User: A tryptophan on a helix of the target, a DUF1553 domain-containing protein, stands out in the site this nanobody covers.

The target is: MTAASATRGSNELLFSEILTKVNNAKDKAKKIAVLKQYDHPSLRMIIKGSFDPSIEWDLPEGTPPYMANEAPAGTEHTILKNDAKRLWHFIKGADKNTTKTQKETLFIQMLEGLHQDEAQLILDAKNKKLHRVYKGLSESVVKEAFGWNDLFVKVEQK

The starting nanobody is: QVQLQESGGGLVQAGGSLRLSCAGSGRWENVYLMAWFRQAPGKEREFVSSINVLRKHQVYRDSVKGRFTIARDNAANAVYLQMNSLKPEDTAVYYCAAFDFGKPKLYWGQGTQVTVSS

Structure prediction before any mutation:
Amino acid sequence: MTAASATRGSNELLFSEILTKVNNAKDKAKKIAVLKQYDHPSLRMIIKGSFDPSIEWDLPEGTPPYMANEAPAGTEHTILKNDAKRLWHFIKGADKNTTKTQKETLFIQMLEGLHQDEAQLILDAKNKKLHRVYKGLSESVVKEAFGWNDLFVKVEQK
Amino acid sequence: QVQLQESGGGLVQAGGSLRLSCAGSGRWENVYLMAWFRQAPGKEREFVSSINVLRKHQVYRDSVKGRFTIARDNAANAVYLQMNSLKPEDTAVYYCAAFDFGKPKLYWGQGTQVTVSS
Repeated sequence: MTAASATRGSNELLFSEILTKVNNAKDKAKKIAVLKQYDHPSLRMIIKGSFDPSIEWDLPEGTPPYMANEAPAGTEHTILKNDAKRLWHFIKGADKNTTKTQKETLFIQMLEGLHQDEAQLILDAKNKKLHRVYKGLSESVVKEAFGWNDLFVKVEQK
Repeated sequence: QVQLQESGGGLVQAGGSLRLSCAGSGRWENVYLMAWFRQAPGKEREFVSSINVLRKHQVYRDSVKGRFTIARDNAANAVYLQMNSLKPEDTAVYYCAAFDFGKPKLYWGQGTQVTVSS
């Protein structure tokens, strides 16, 4: 593989590819194993944003008008793993220095930089629909995989 | 970045009431949820109640529903737990927690002791 592919990090799956593996895994135990195998703080943040009712997104419901990036996976895209660090701007009550119109523009710019499957993933998370899109990605599966309590957080015992 | 300090614990007889307070300071803009947990000696820390910053989503452990009420004062970065009809089983150190959206761990206070005598 070429030097361009090395800049993305060899053998690294996109989050959409990880959740497709969860979708295609044949039973609950295998779905949990995939999530544990590919566990990452940014993936947990996105999944939490879809499942945790205490999180509300400061964005309009539905799909904004954006130009999907149709380039093949592993080519010239931004990476949701890195972009997830900026998602806090879009949570209600968080970024008080950015207007709603500015947040919508920033979100659209994020979607347009991502591979189209990654963009769809974050859209489905924002609209609280990941459990509908990925077969068996249920509240119980994500809680067991990440060791989350009913607040969708892991409480360390010492 | 976020600091939490609990107060209001003490000794109370069964059937009595206490009001716990948790004052927050530091960088607060990313906190979206505050919660109370408790830990009795020899037991694991357990969830008691939570409230989001919009004050529209409250969750209670089943054993405290109807007896405990969580409230939040956004101007003061504070959360309160009104505990009524206290039982000896409520005896524990009560911890305030805050959840920052991009962080993998909760912020914790130092705890306040609640002792309910029979």

How do they meet?

Model: Every structure and effect here is predicted, with no binding measurements behind it. Numbering runs sequentially along each chain, not by an antibody scheme. That tryptophan, W88, lines a greasy patch with the target's M45, I55 and I91, which CDR3 reaches. CDR2 lies along the target loop around S54, and framework residues cover the target's L151 and V155. Each mutant is compared with the parent, the best design so far.

User: What does Y32Q do to affinity?

Model: It raises predicted affinity, so this becomes the parent. In CDR1, tyrosine touches the target's I55, whereas glutamine reaches both I55 and I91. New contacts also form with the target's G93 and P41, though one with V153 goes. The slimmer side chain may let the loops settle closer.

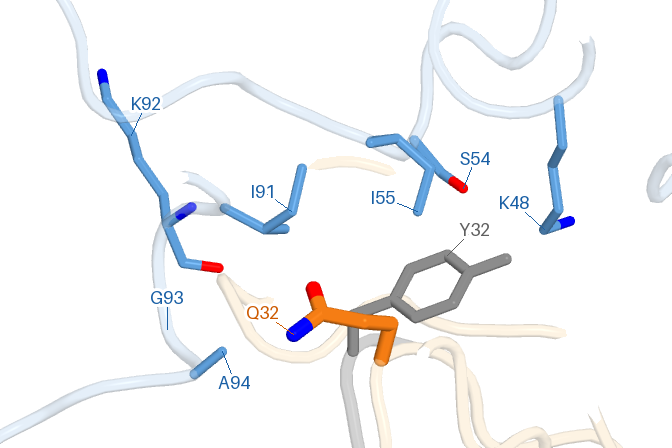
Y32Q near the target's S54, I55 and I91, with the old side chain gray, the new one orange and target residues blue. The close-ups each come from a single predicted structure, whose polar contacts are dashed; the text counts only contacts that most of the models share.

User: Which binds more tightly, G102Y or the parent?

Model: The parent, by a wide predicted margin. This CDR3 glycine only grazes the target's M45, while tyrosine rests against the target's K85. The contacts don't explain the loss, though the ring may fit poorly.

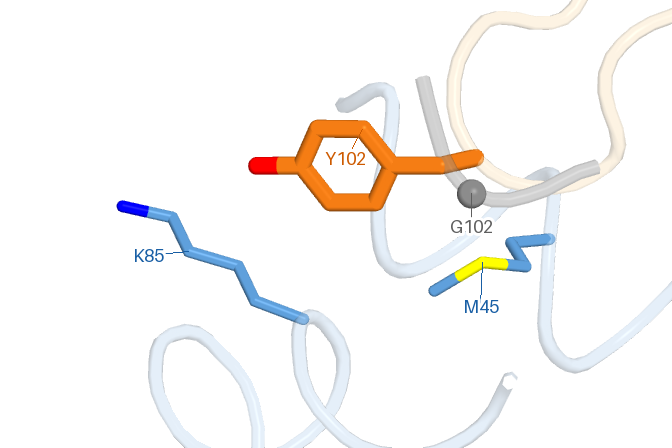
G102Y beside the target's M45 and K85.

User: Are F101L, G102I and P104F together enhancing, neutral or detrimental?

Model: Strongly enhancing in the prediction, and all three carry forward. Leucine keeps the old phenylalanine's contacts with the target's M45, I55 and I91 and adds K48. Isoleucine reaches the target's M45, K85 and W88. F104 spreads from the target's P41, which proline already touches, to R44, M45, K48 and W148. The binder's Q32 also leaves I91 and hydrogen-bonds to the target's S54. Burying more nonpolar surface, including lysine and arginine stems, probably helps, but no single mutation can take the credit.

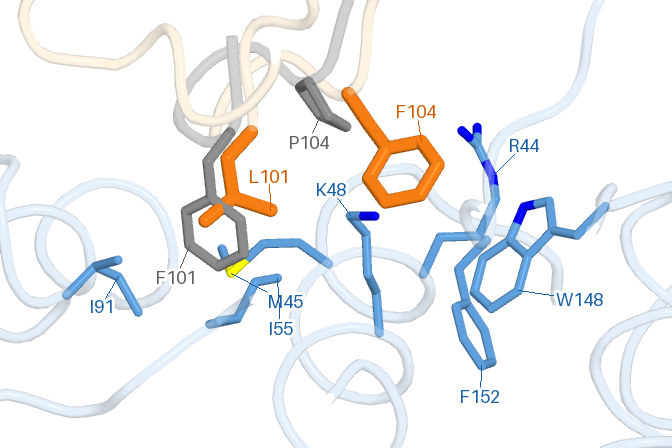
F101L and P104F among the target's R44, M45, K48, I55, I91 and W148.

User: Does L54V leave binding better or worse?

Model: Far worse, as modelled, with no reliable pose. The CDR2 leucine lies against the target's E56 and K92, and valine may be too short to span them.

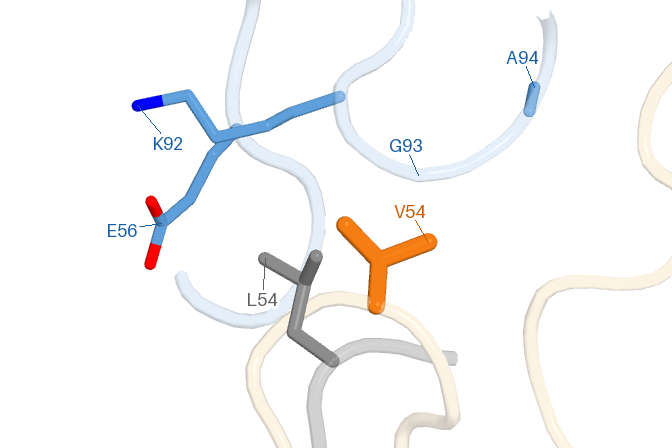
L54V overlaid on the parent's pose, near the target's E56 and K92.

User: Should F99L bind worse than the parent?

Model: Yes, it is expected to bind much worse. The CDR3 ring sits against the target's K48 and V153. Leucine yields no convincing complex, suggesting that greasiness alone cannot replace a broad, flat side chain.

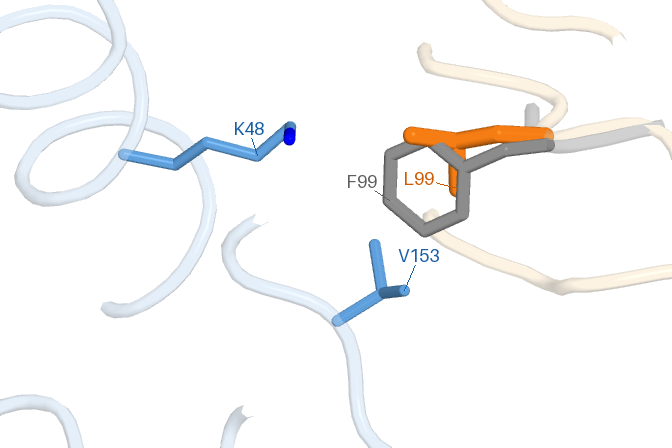
F99L overlaid on the parent's pose, by the target's K48 and V153.

User: Are E29P, L54F and H57R likely to reinforce the interaction?

Model: No, they are predicted to undermine it badly. In the parent, E29 of CDR1 touches the target's W88, L54 meets its E56 and K92, and H57 of CDR2 hydrogen-bonds to the backbone of its P53. The mutant has no dependable pose, and the blame cannot be divided.

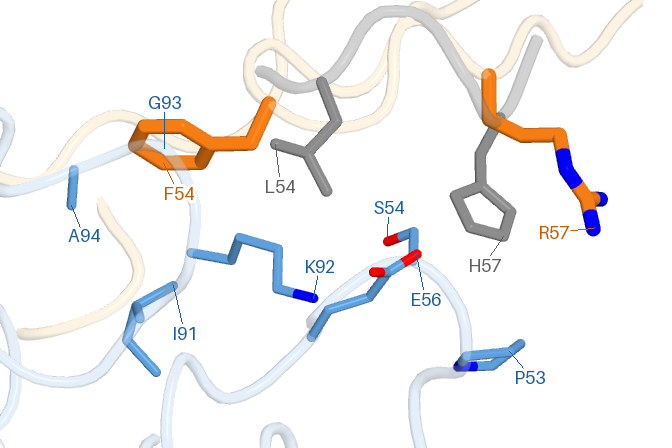
H57R and L54F overlaid on the parent's pose, near the target's P53, S54, E56 and K92.

User: What do E29I, Q32W and S50V do to affinity?

Model: They lower predicted affinity sharply, leaving the placement uncertain. Tryptophan cannot copy glutamine's hydrogen bonds to the target's S54, and the other mutations alter residues touching the target's W88 and L151. Any of them could be responsible.

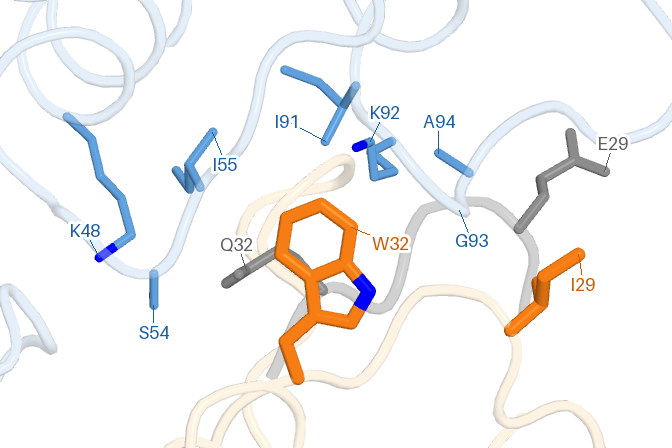
Q32W and E29I, with the target's S54, I55 and I91.

User: Which binds more tightly, the parent or a mutant with I102T, F104L and L106F?

Model: The parent, by far, in the prediction. Threonine keeps only the target's W88, and L104 only its M45. F106 gains a hold on the target's V153 and V155, where leucine barely reaches, but the pose shifts, separating the binder's L101 from I55 and breaking H57's hydrogen bond. The gain at the edge apparently cannot repay the losses around M45.

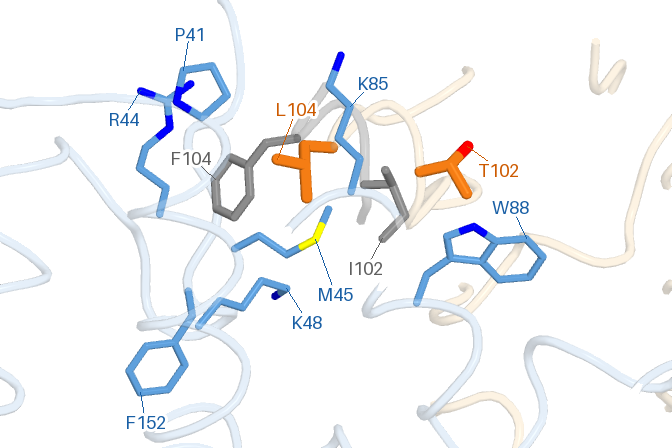
F104L and I102T near the target's P41, M45, K85 and W88.

User: How would you classify K103Y?

Model: As enhancing, by prediction, and it joins the parent. The CDR3 lysine only brushes the target's P41, whereas tyrosine lies against its K85. A ring can cover that lysine's stem, and removing a positive charge near a basic surface may also help.

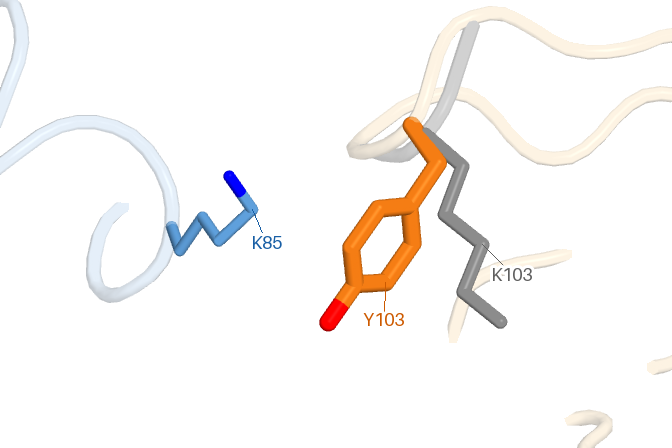
K103Y beside the target's K85.

User: Is binding better or worse with L101I, Y103E and L106M?

Model: Predicted binding is far worse, and no trustworthy pose emerges. Isoleucine moves the branch point of a side chain nestled among the target's M45, K48, I55 and I91, glutamate removes the ring from K85, and methionine replaces a marginal contact. Their effects cannot be separated.

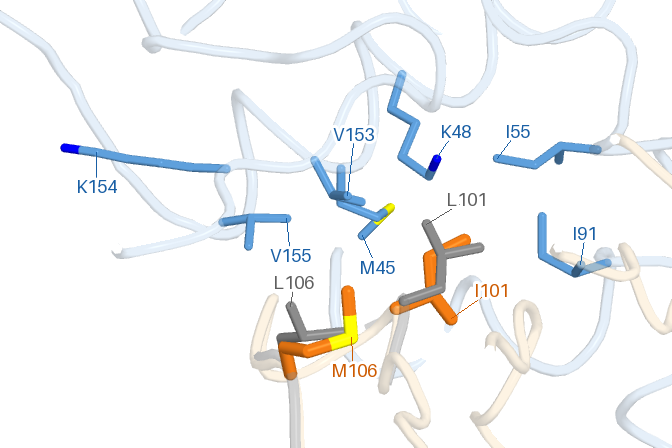
L101I and L106M overlaid on the parent's pose, near the target's M45, I55, I91 and V155.

User: Should L101M bind worse than the parent?

Model: Yes, the prediction is worse. Methionine retains the target's M45, I55 and I91 but loses K48. Leucine's forked tip seems to fill this pocket better than a flexible, unbranched chain.

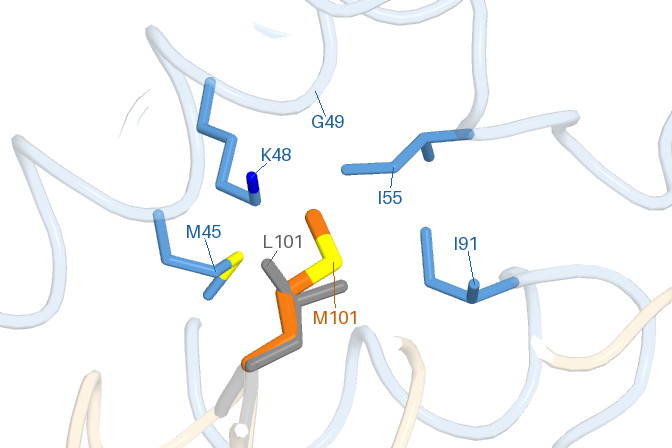
L101M among the target's M45, K48, I55 and I91.

User: Are V53A, L54M and I102N likely to reinforce the interaction?

Model: No, they are expected to weaken it greatly. A53 still touches the target's G93, and M54 its E56 and K92, but asparagine gives up M45 and K85, keeping only W88. The salt bridge from the binder's K56 to the target's E56 disappears, as do Y103's contact with K85 and F104's with P41. New contacts from the binder's N30 and N52 don't compensate. A polar residue in the greasy patch is a plausible cause, though it is not isolated.

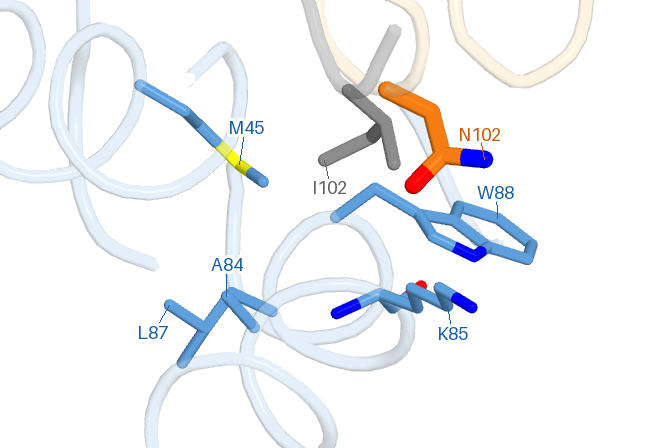
I102N near the target's M45, K85 and W88.

User: What do N52F, I102L and F104E do to affinity?

Model: They cut predicted affinity steeply, with no credible pose. Phenylalanine cannot make the CDR2 asparagine's hydrogen bond to the target's S54 backbone, leucine reshapes the contact with W88, and glutamate puts a charge where a ring covers the target's M45 and W148. Which matters most is unclear.

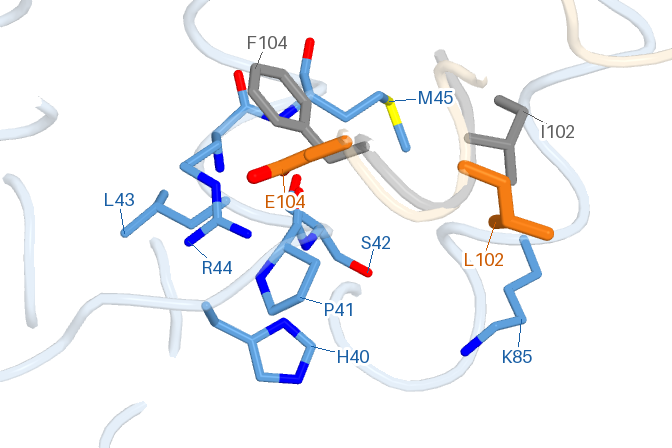
F104E and I102L overlaid on the parent's pose, near the target's P41, R44, M45 and K85.

User: Which binds more tightly, H57R alone or the parent?

Model: The parent is strongly favored in the prediction. Histidine rests against the target's S54, while the arginine mutant finds no settled position. A long, charged chain may not suit that spot, and it could by itself account for the earlier loss with E29P and L54F.

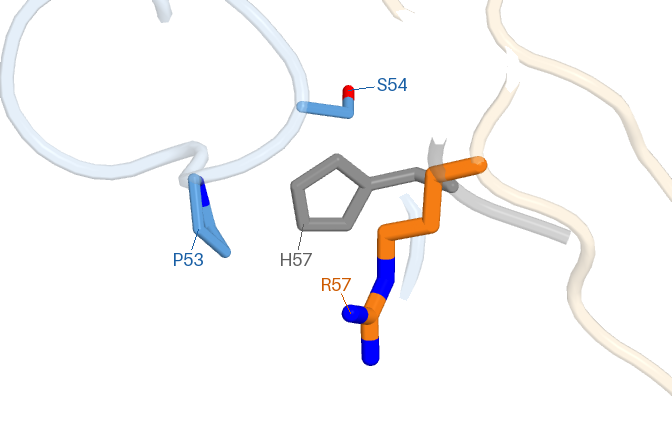
H57R overlaid on the parent's pose, by the target's P53 and S54.

User: How would you classify S50Y, L54F and K56R together?

Model: As highly detrimental in the model, without a dependable pose. Serine touches the target's L151, leucine its E56 and K92, and lysine pairs with that E56. All three CDR2 residues grow, so crowding is possible, even though arginine preserves the charge.

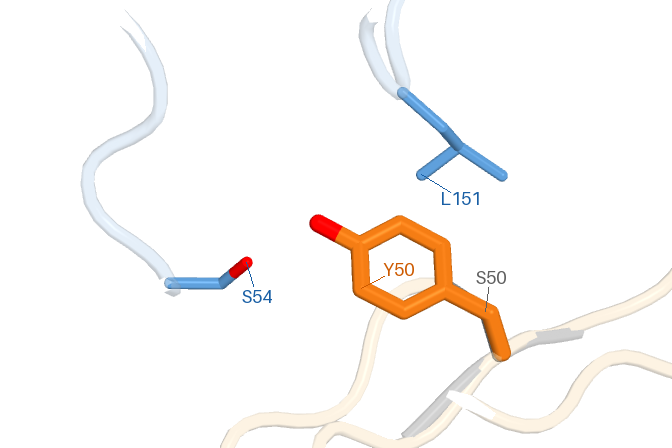
S50Y overlaid on the parent's pose, near the target's S54 and L151.

User: Does S50V alone leave binding better or worse?

Model: Far worse by prediction, with the placement unresolved. Valine might seem a natural partner for the target's L151, but there may be room only for serine, or its hydroxyl may support the nanobody's own structure. This mutation could also explain the earlier loss with E29I and Q32W.

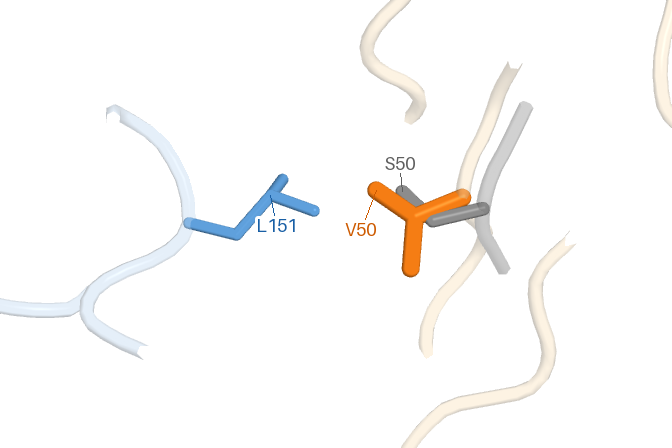
S50V beside the target's L151.

User: Should F99S bind worse than the parent?

Model: Yes, far worse as computed, with no reliable complex. Serine has little surface to offer the target's K48 and V153. Together with F99L, this suggests the position needs the ring's size and shape.

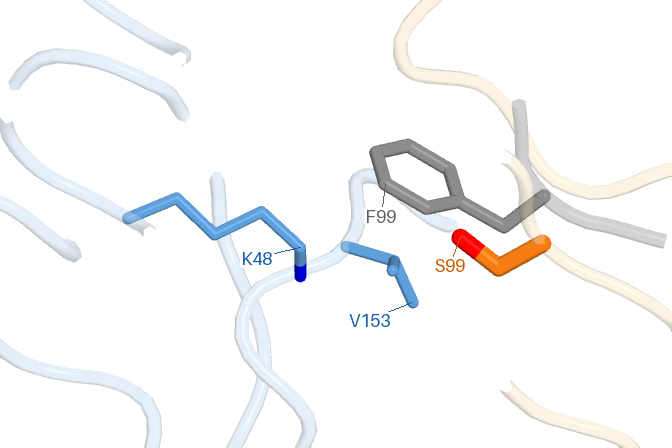
F99S near the target's K48 and V153.

User: Is L54R likely to reinforce the interaction?

Model: No, it is predicted to undermine it severely, and no clear pose remains. Arginine could in principle pair with the target's E56, but the target's K92 is close too. Since valine also fares poorly, leucine's particular size and nonpolar shape seem to matter.

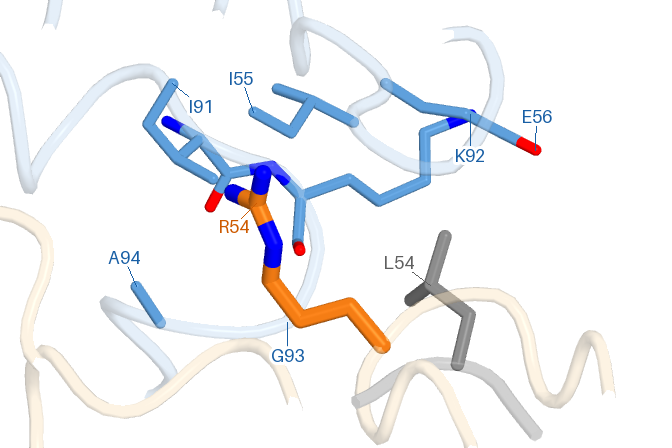
L54R overlaid on the parent's pose, near the target's E56 and K92.

User: Which design comes out best, and what does this target want?

Model: The best carries Y32Q, F101L, G102I, K103Y and P104F. It is predicted to bind far better than the start, with a confidently modelled interface.

Its sequence is: QVQLQESGGGLVQAGGSLRLSCAGSGRWENVQLMAWFRQAPGKEREFVSSINVLRKHQVYRDSVKGRFTIARDNAANAVYLQMNSLKPEDTAVYYCAAFDLIYFKLYWGQGTQVTVSS

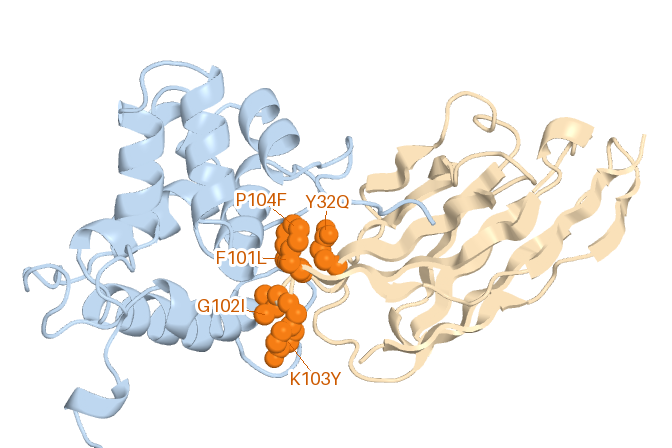
The whole final complex, with the target pale blue, the binder pale orange and side chains that differ from the start as orange spheres.

The predictions favor a nonpolar CDR3 fitted around the target's M45. That means phenylalanine at binder position 99 against K48 and V153, leucine at 101 toward I55 and I91, tyrosine at 103 on K85, and, on evidence from combined mutations, isoleucine at 102 by W88 and phenylalanine at 104 reaching W148.

Along the target's S54 loop, they favor the binder's Q32 and N52 for hydrogen bonds, with L54 and H57 for fit and K56 opposite the target's E56. Beside the target's L151, they favor a small serine at binder position 50.

They argue against shrinking the rings at 99 and 104, putting polar residues at 102, enlarging 50, or placing arginine at 54 or 57. Even swaps between similar nonpolar residues lower predicted affinity, so shape appears to count as much as greasiness.